Side-chain swaps in a nanobody against a DUF2853 family protein

The target is a DUF2853 family protein from Phyllobacteriaceae: MDDHLADIRRYDPTADAEAVERIVKYLGVALRNPRSVHIDPQESRQIARVRDKWCSGRLGCSDGEKCHLATEMAALAMDGDGEKRRVTFYYLVAKQLGRLEAL

The starting nanobody, numbered sequentially along its chain, is: QVQLQESGGGLVQAGGSLRLSCAASGSTSNILFMGWYRQAPGKEREFVATITSRGGTLYADSVKGRFTISRDNAKNTVYLQMNSLKPEDTAVYYCAVQEFASANLLEGFSYWGQGTQVTVSS

No experiment stands behind the structures or binding outcomes here; all are computed predictions.

The first design is p.Phe33Ile in CDR1, where the binder's phenylalanine rests on Met73, Leu76 and Ala77 of a target helix. Against the target, this swap makes for a much worse predicted binder than the starting sequence, which remains the baseline (the best design so far). The variant has no reliable binding pose. Isoleucine is hydrophobic too, but being shorter and branched near the backbone, it probably cannot cover the patch as the flat ring does.

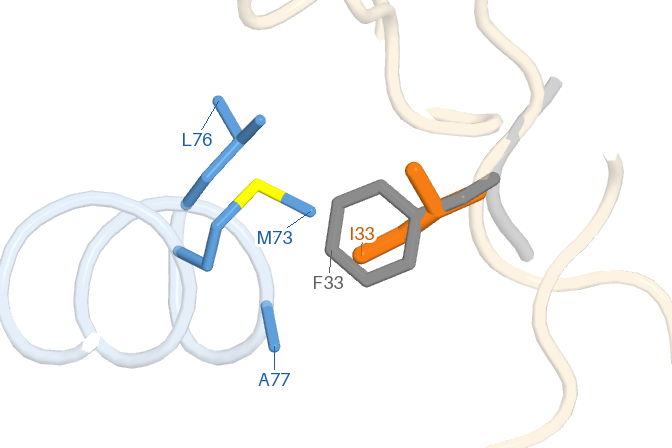
The p.Phe33Ile swap, with the old side chain in gray, the new one in orange and target Met73, Leu76 and Ala77 in blue. In every panel, a dashed line is a polar contact in that particular model; some don't hold up in repeat predictions, and the text doesn't count them.

Next is p.Phe109Tyr in CDR3, where the original ring just grazes target Met73. This variant should bind about as well as the baseline, and the swap is not kept. Tyrosine makes no consistent target contact, and binder Thr50 slips off Met73. The position seems peripheral enough for an added hydroxyl to matter little.

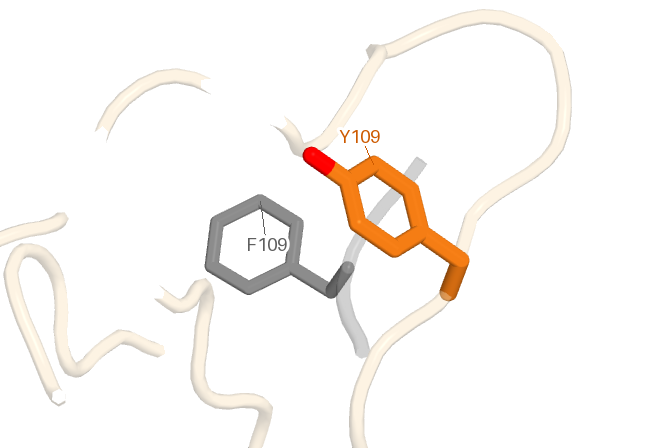
The p.Phe109Tyr swap, with the old binder laid onto the new pose and no target residue near enough to draw.

In CDR2, p.Leu58Asp replaces a leucine lying against target Leu69, Glu72 and Met73. Should the binder carry it, its predicted affinity falls sharply, so the swap is dropped. No dependable complex emerges. Aspartate would put a negative charge on a mostly greasy surface and beside the acidic Glu72, both likely costly.

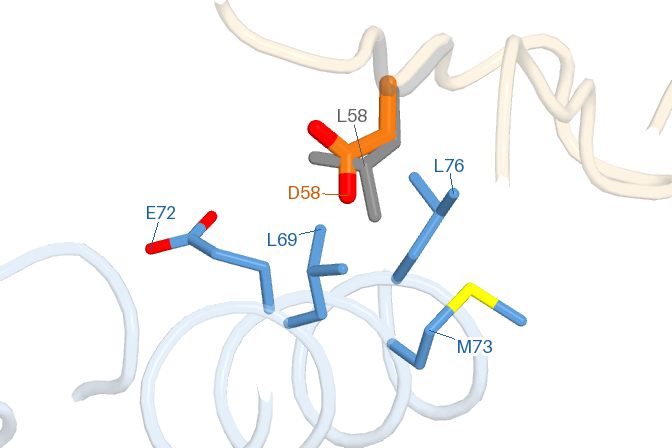
The p.Leu58Asp variant laid onto the baseline pose, near target Leu69, Glu72, Met73 and Leu76.

With p.Leu58Glu, a longer side chain takes over the same spot on target Leu69, Glu72 and Met73. Modelled in complex, this variant is seemingly a far weaker binder and is also discarded. Its placement is again uncertain. The extra methylene apparently does nothing to relieve the mismatch of an acid on this surface.

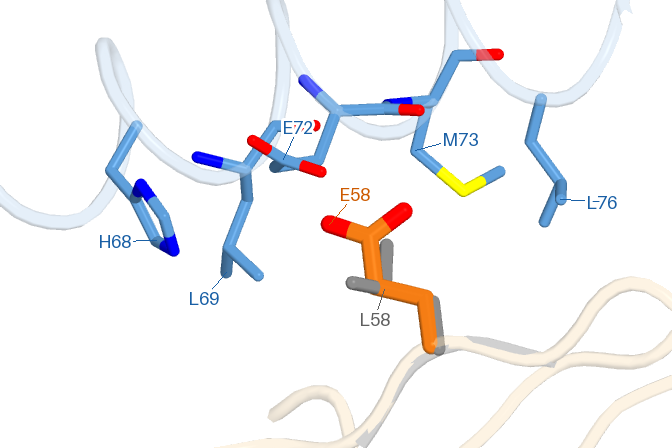
The p.Leu58Glu variant laid onto the baseline pose, near target His68, Leu69, Glu72, Met73 and Leu76.

The p.Leu58Pro design offers those same target residues an uncharged ring in place of leucine. With it, computed affinity drops steeply and the baseline stands. The binder finds no convincing pose, which suggests that avoiding charge is not enough. Proline has little reach and may distort the strand that carries it.

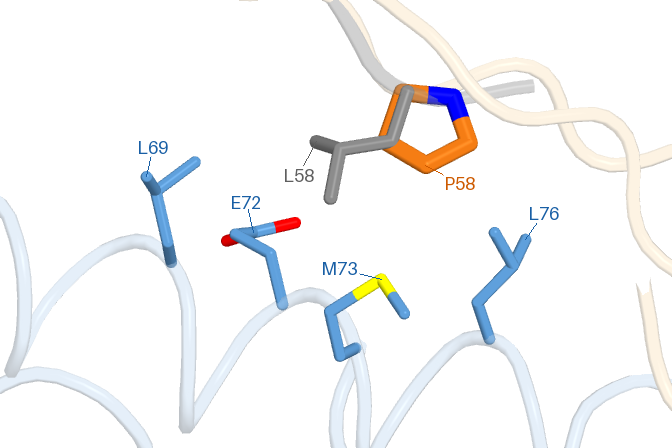
The p.Leu58Pro variant laid onto the baseline pose, near target Leu69, Glu72, Met73 and Leu76.

Then comes p.Leu58Ile + p.Gln98Arg + p.Phe100Trp. Alongside the same leucine, it changes CDR3's Gln98, which brushes target Met73 and Gln96, and Phe100, which leans on target Pro13. The combination makes for a much worse predicted binder and is set aside. There is no trustworthy pose to inspect. The bulkier arginine and tryptophan could crowd CDR3, but this design cannot separate the effects of its swaps.

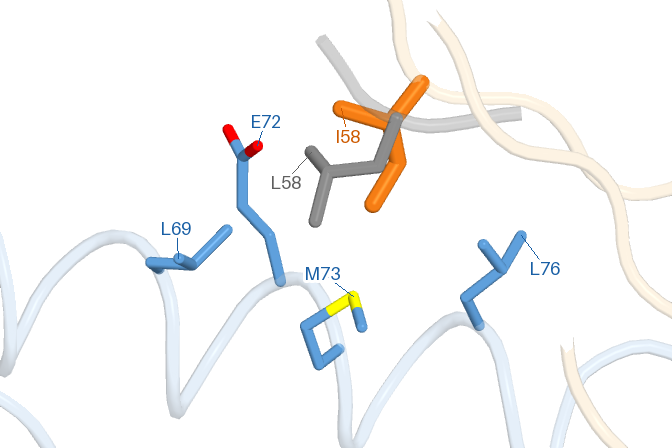
The p.Leu58Ile swap from this combination, with target Leu69, Glu72, Met73 and Leu76.

In p.Thr57Ala + p.Leu58Lys + p.Phe109Tyr, the binder's leucine is replaced along with Thr57 and Phe109, which lightly touch target Leu76 and Met73 respectively. This variant should bind less tightly than the baseline, so it goes no further. Its pose is unresolved. Since p.Phe109Tyr alone is about neutral, suspicion falls on the CDR2 swaps. Lysine might pair with target Glu72, but it also brings charge onto the hydrophobic patch.

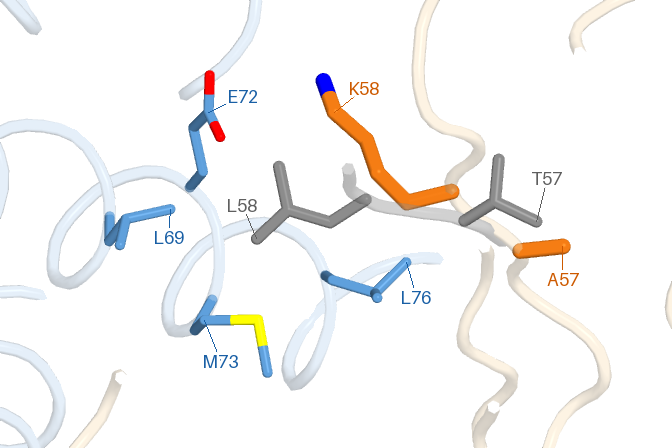
The p.Leu58Lys and p.Thr57Ala swaps, with target Leu69, Glu72, Met73 and Leu76.

The p.Leu32Met + p.Gly56Trp + p.Leu105Tyr design alters every CDR. Binder Leu32 sits on target Ala77, Gly56 skims target Leu76, and Leu105 meets target Leu69 and Met73 as well as Gln96, with which it shares a backbone hydrogen bond. Should the binder carry these swaps, its affinity is expected to fall, and none is kept. The pose shifts, putting Met32 on target Leu76 and Ala77, Trp56 on His68 and Leu69, and Tyr105 on Lys66 and Leu69. Binder Arg54 gains a hydrogen bond to target Gln42, but binder Phe33 leaves Leu76 and Ala77, and Phe47 leaves Leu69. The large new rings may push the binder out of a better fit.

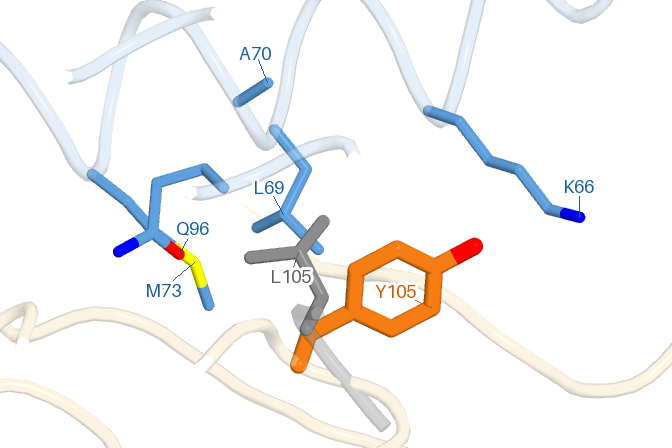
The p.Leu105Tyr swap, with target Lys66, Leu69, Ala70, Met73 and Gln96.

Back in CDR2, p.Thr52Ser removes a methyl group from a residue resting on target Leu76. The modelled variant is seemingly no different as a binder, leaving the baseline unchanged. Serine only grazes Leu76, while binder Arg54 picks up a salt bridge to target Asp81. The threonine's packing looks dispensable.

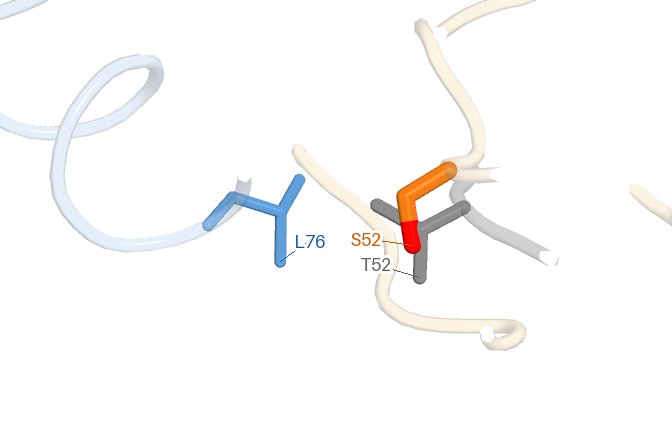
The p.Thr52Ser swap beside target Leu76.

Next is p.Leu58Ile + p.Gln98Asp + p.Phe100Leu. The outgoing leucine contacts target Leu69, Glu72 and Met73, the glutamine brushes Met73 and Gln96, and the phenylalanine lies on Pro13. With these swaps, predicted affinity rises greatly, and this becomes the new baseline.

Binder Ile58 covers target Glu72, Met73 and Leu76, a little further along the helix, while Asp98 and Leu100 have no lasting target contact. Binder Asp61 gains packing and a backbone hydrogen bond with target Glu65, and Ala101 settles on target Tyr11, although Thr50 and Leu105 give up some contacts. The earlier combination with Arg98 and Trp100 also contains Ile58, so the gulf between them points to the CDR3 choices. Smaller residues there may let the loop seat better, or the net charge may matter; no single swap can be credited.

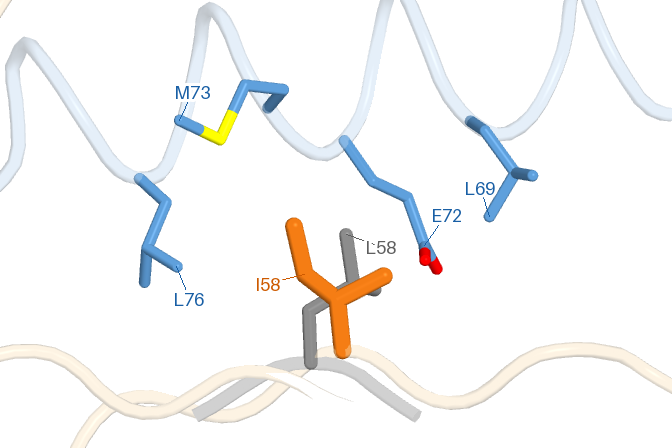
The p.Leu58Ile swap in this design, with target Leu69, Glu72, Met73 and Leu76.

On that baseline, p.Leu106Phe changes a CDR3 leucine that touches target Lys66 and Leu69. It makes for a better predicted binder and is carried forward. The ring keeps those neighbours and also reaches target Ala70 and Gln96. Binder Asn104 gains a hydrogen bond to the Gln96 backbone, though binder Phe33 loses touch with Leu76. Phenylalanine probably fills a space between target helices that leucine leaves partly empty.

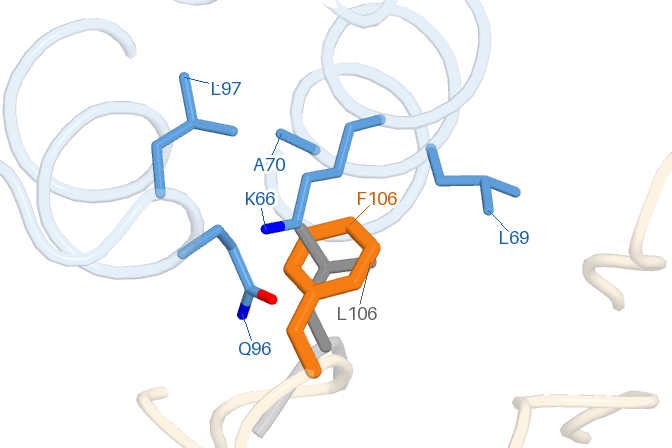
The p.Leu106Phe swap, with target Lys66, Leu69, Ala70, Gln96 and Leu97.

Nearby, p.Ala103Pro replaces an alanine whose backbone hydrogen-bonds to target Gln96. The variant should bind about as well as the baseline and is not adopted. Proline preserves that bond and adds packing on target Met73, and binder Phe33 regains Leu76. However, binder Ser102 loses its hydrogen bonds to target Tyr11 and its contact with Asp12, so gains and losses plausibly cancel.

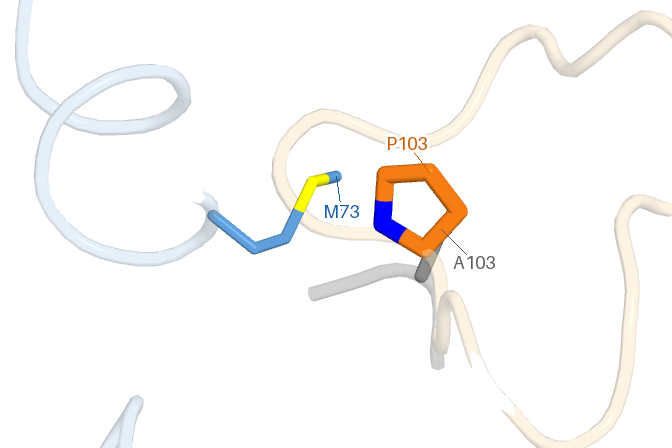
The p.Ala103Pro swap beside target Met73.

The p.Leu105Asn design changes a CDR3 leucine that lies on target Leu69 and Met73 and makes a backbone hydrogen bond to Gln96. Should the binder carry it, computed affinity plunges, so leucine stays. The binder moves, leaving asparagine in only glancing contact with target Gly98. Binder Asp61 parts from target Glu65, and new contacts, such as binder Asp98 bonding to target Gln96, do not compensate. A polar amide likely cannot hold the loop on the hydrophobic helix face.

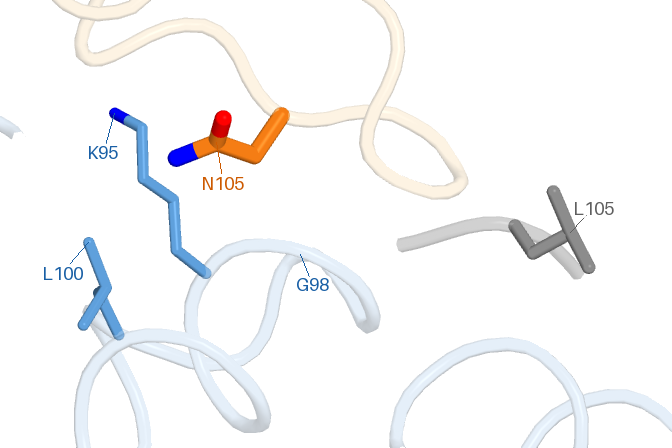
The p.Leu105Asn swap, with the old binder laid onto the new pose, near target Lys95, Gly98 and Leu100.

In CDR2, p.Gly56Val adds a side chain where glycine just skims target Leu76. The modelled variant is seemingly a weaker binder and is dropped. Valine does pack on Leu76, as does binder Phe33, and binder Leu100 reaches target Tyr11 and Ala77. But binder Ala101 and Ser102 lose packing and hydrogen bonds with Tyr11. Bulk here may strain the CDR2 turn or tilt the binder, which would also fit the earlier Trp56 design.

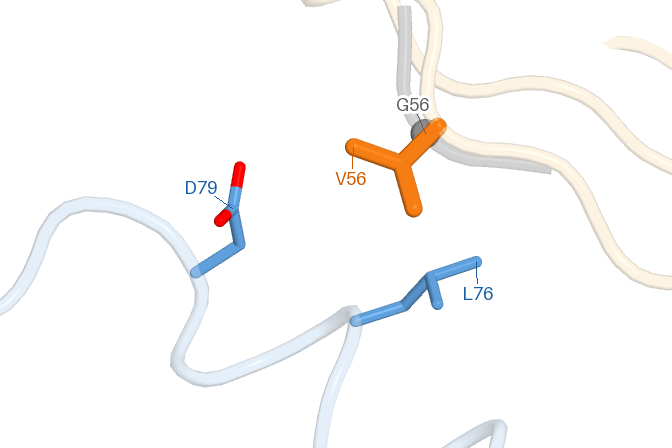
The p.Gly56Val swap, with target Leu76 and Asp79.

Then there is p.Phe33Leu + p.Ala101Lys + p.Phe109Leu. In the baseline, binder Phe33 rests on target Met73 and Ala77, Ala101 on Tyr11, and Phe109 on Met73. With this set, predicted affinity falls, and the baseline holds. Leu33 retains only Met73, Lys101 moves to Ala77, and Leu109 has no persistent contact. Binder Ser102 gains a hydrogen bond to target Lys95 but loses its backbone pairing with Tyr11, and binder Phe106 leaves Ala70. Thinner aromatic cover on the helix is a plausible cause, though the lysine could share the blame.

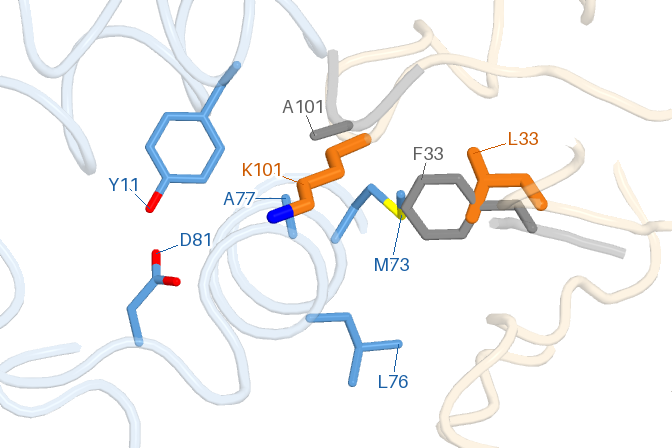
The p.Ala101Lys and p.Phe33Leu swaps, with target Tyr11, Met73, Leu76, Ala77 and Asp81.

The p.Thr52Gly design removes the CDR2 threonine side chain that rests on target Leu76. Against the target, it makes for a better predicted binder and becomes the baseline. Glycine hardly meets Leu76, but binder Phe33 now packs there and binder Arg54 reaches target Gly80, at the cost of a hydrogen bond from Ser102 to the target's Tyr11 backbone. Glycine may give its neighbours room or flexibility that serine, about neutral on the starting sequence, does not.

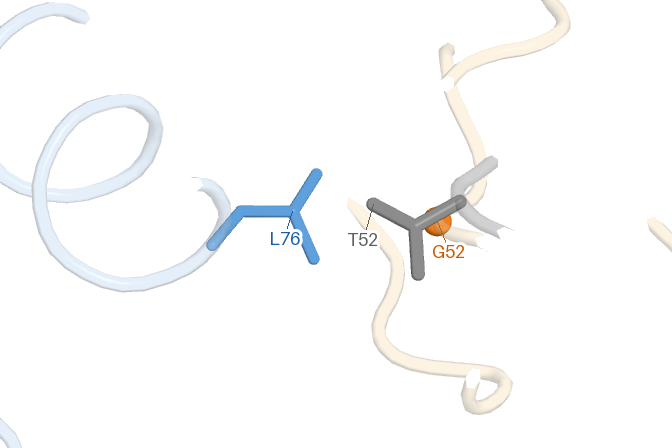
The p.Thr52Gly swap beside target Leu76.

In p.Phe33Leu + p.Gly52Phe + p.Ile58Lys, every swap faces target Leu76. Binder Phe33 covers it along with Met73 and Ala77, Gly52 grazes it, and Ile58 covers it along with Glu72 and Met73. This variant should bind far less tightly than the baseline and is rejected. No credible pose is found. Losing the ring at 33, crowding 52 and adding charge at 58 could each contribute.

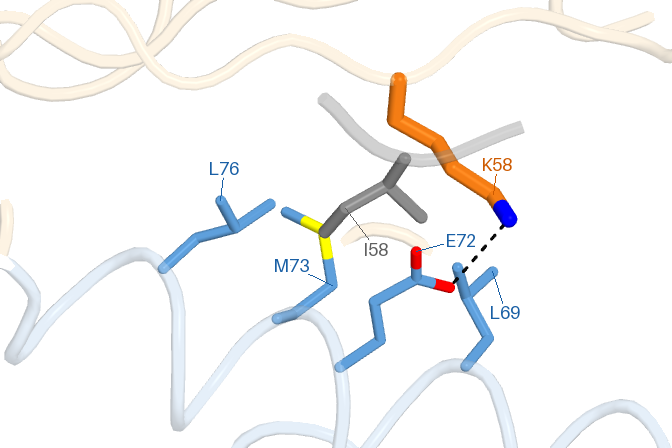
The p.Ile58Lys swap, with target Leu69, Glu72, Met73 and Leu76.

The p.Thr50Met + p.Ile58Asn + p.Ala103His design replaces that same isoleucine, a threonine lightly touching target Met73 and Leu76, and the alanine bonded through its backbone to target Gln96. Should the binder carry these swaps, its expected affinity drops heavily, so the baseline is retained. The binding mode is too uncertain to interpret. A polar residue at 58 is a natural suspect, but the larger methionine and histidine are never tested alone.

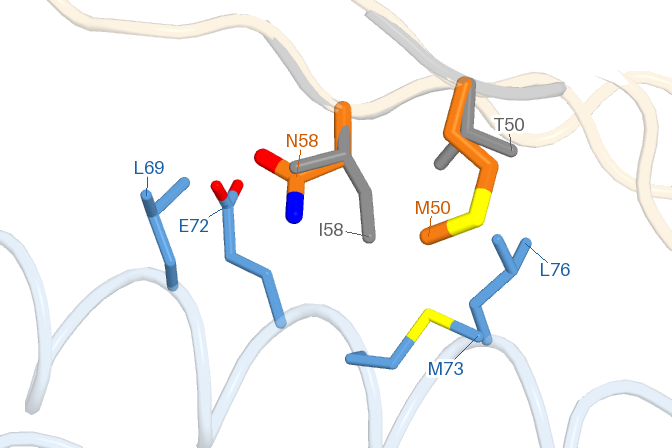
The p.Ile58Asn and p.Thr50Met swaps, with the variant laid onto the baseline pose, near target Leu69, Glu72, Met73 and Leu76.

The best design overall is p.Thr52Gly + p.Leu58Ile + p.Gln98Asp + p.Phe100Leu + p.Leu106Phe. It has a confidently modelled interface and is predicted to bind far better than the starting nanobody.

Its sequence is: QVQLQESGGGLVQAGGSLRLSCAASGSTSNILFMGWYRQAPGKEREFVATIGSRGGTIYADSVKGRFTISRDNAKNTVYLQMNSLKPEDTAVYYCAVDELASANLFEGFSYWGQGTQVTVSS

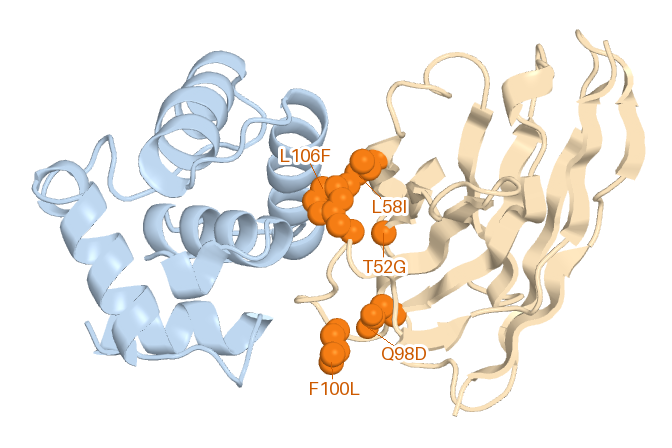
The whole final complex, with the target in pale blue, the binder in pale orange and side chains that differ from the start as orange spheres.

For this target, the predictions favor hydrophobic cover along the helix face formed by Leu69, Met73, Leu76 and Ala77. On the binder, that means an aromatic ring at 33, leucine or isoleucine at 58, leucine at 105, and phenylalanine at 106 reaching toward target Ala70 and Gln96. Binder Phe47 and Phe109 round out the patch. CDR3 residues 101 to 105 also hold target Tyr11, Lys95 and Gln96, largely through hydrogen bonds involving the backbone, while binder Arg54 and Asp61 meet the edges of the site.

Around these anchors, the predictions favor glycine at binder positions 52 and 56, and Asp98 with Leu100 over Arg98 with Trp100, judged only as pairs. They argue against acids or proline at 58, and less directly against lysine or asparagine there. Also best avoided are losing the ring at 33, putting a polar amide at 105, and adding bulk to CDR2 for a local contact that costs the binder its hold elsewhere.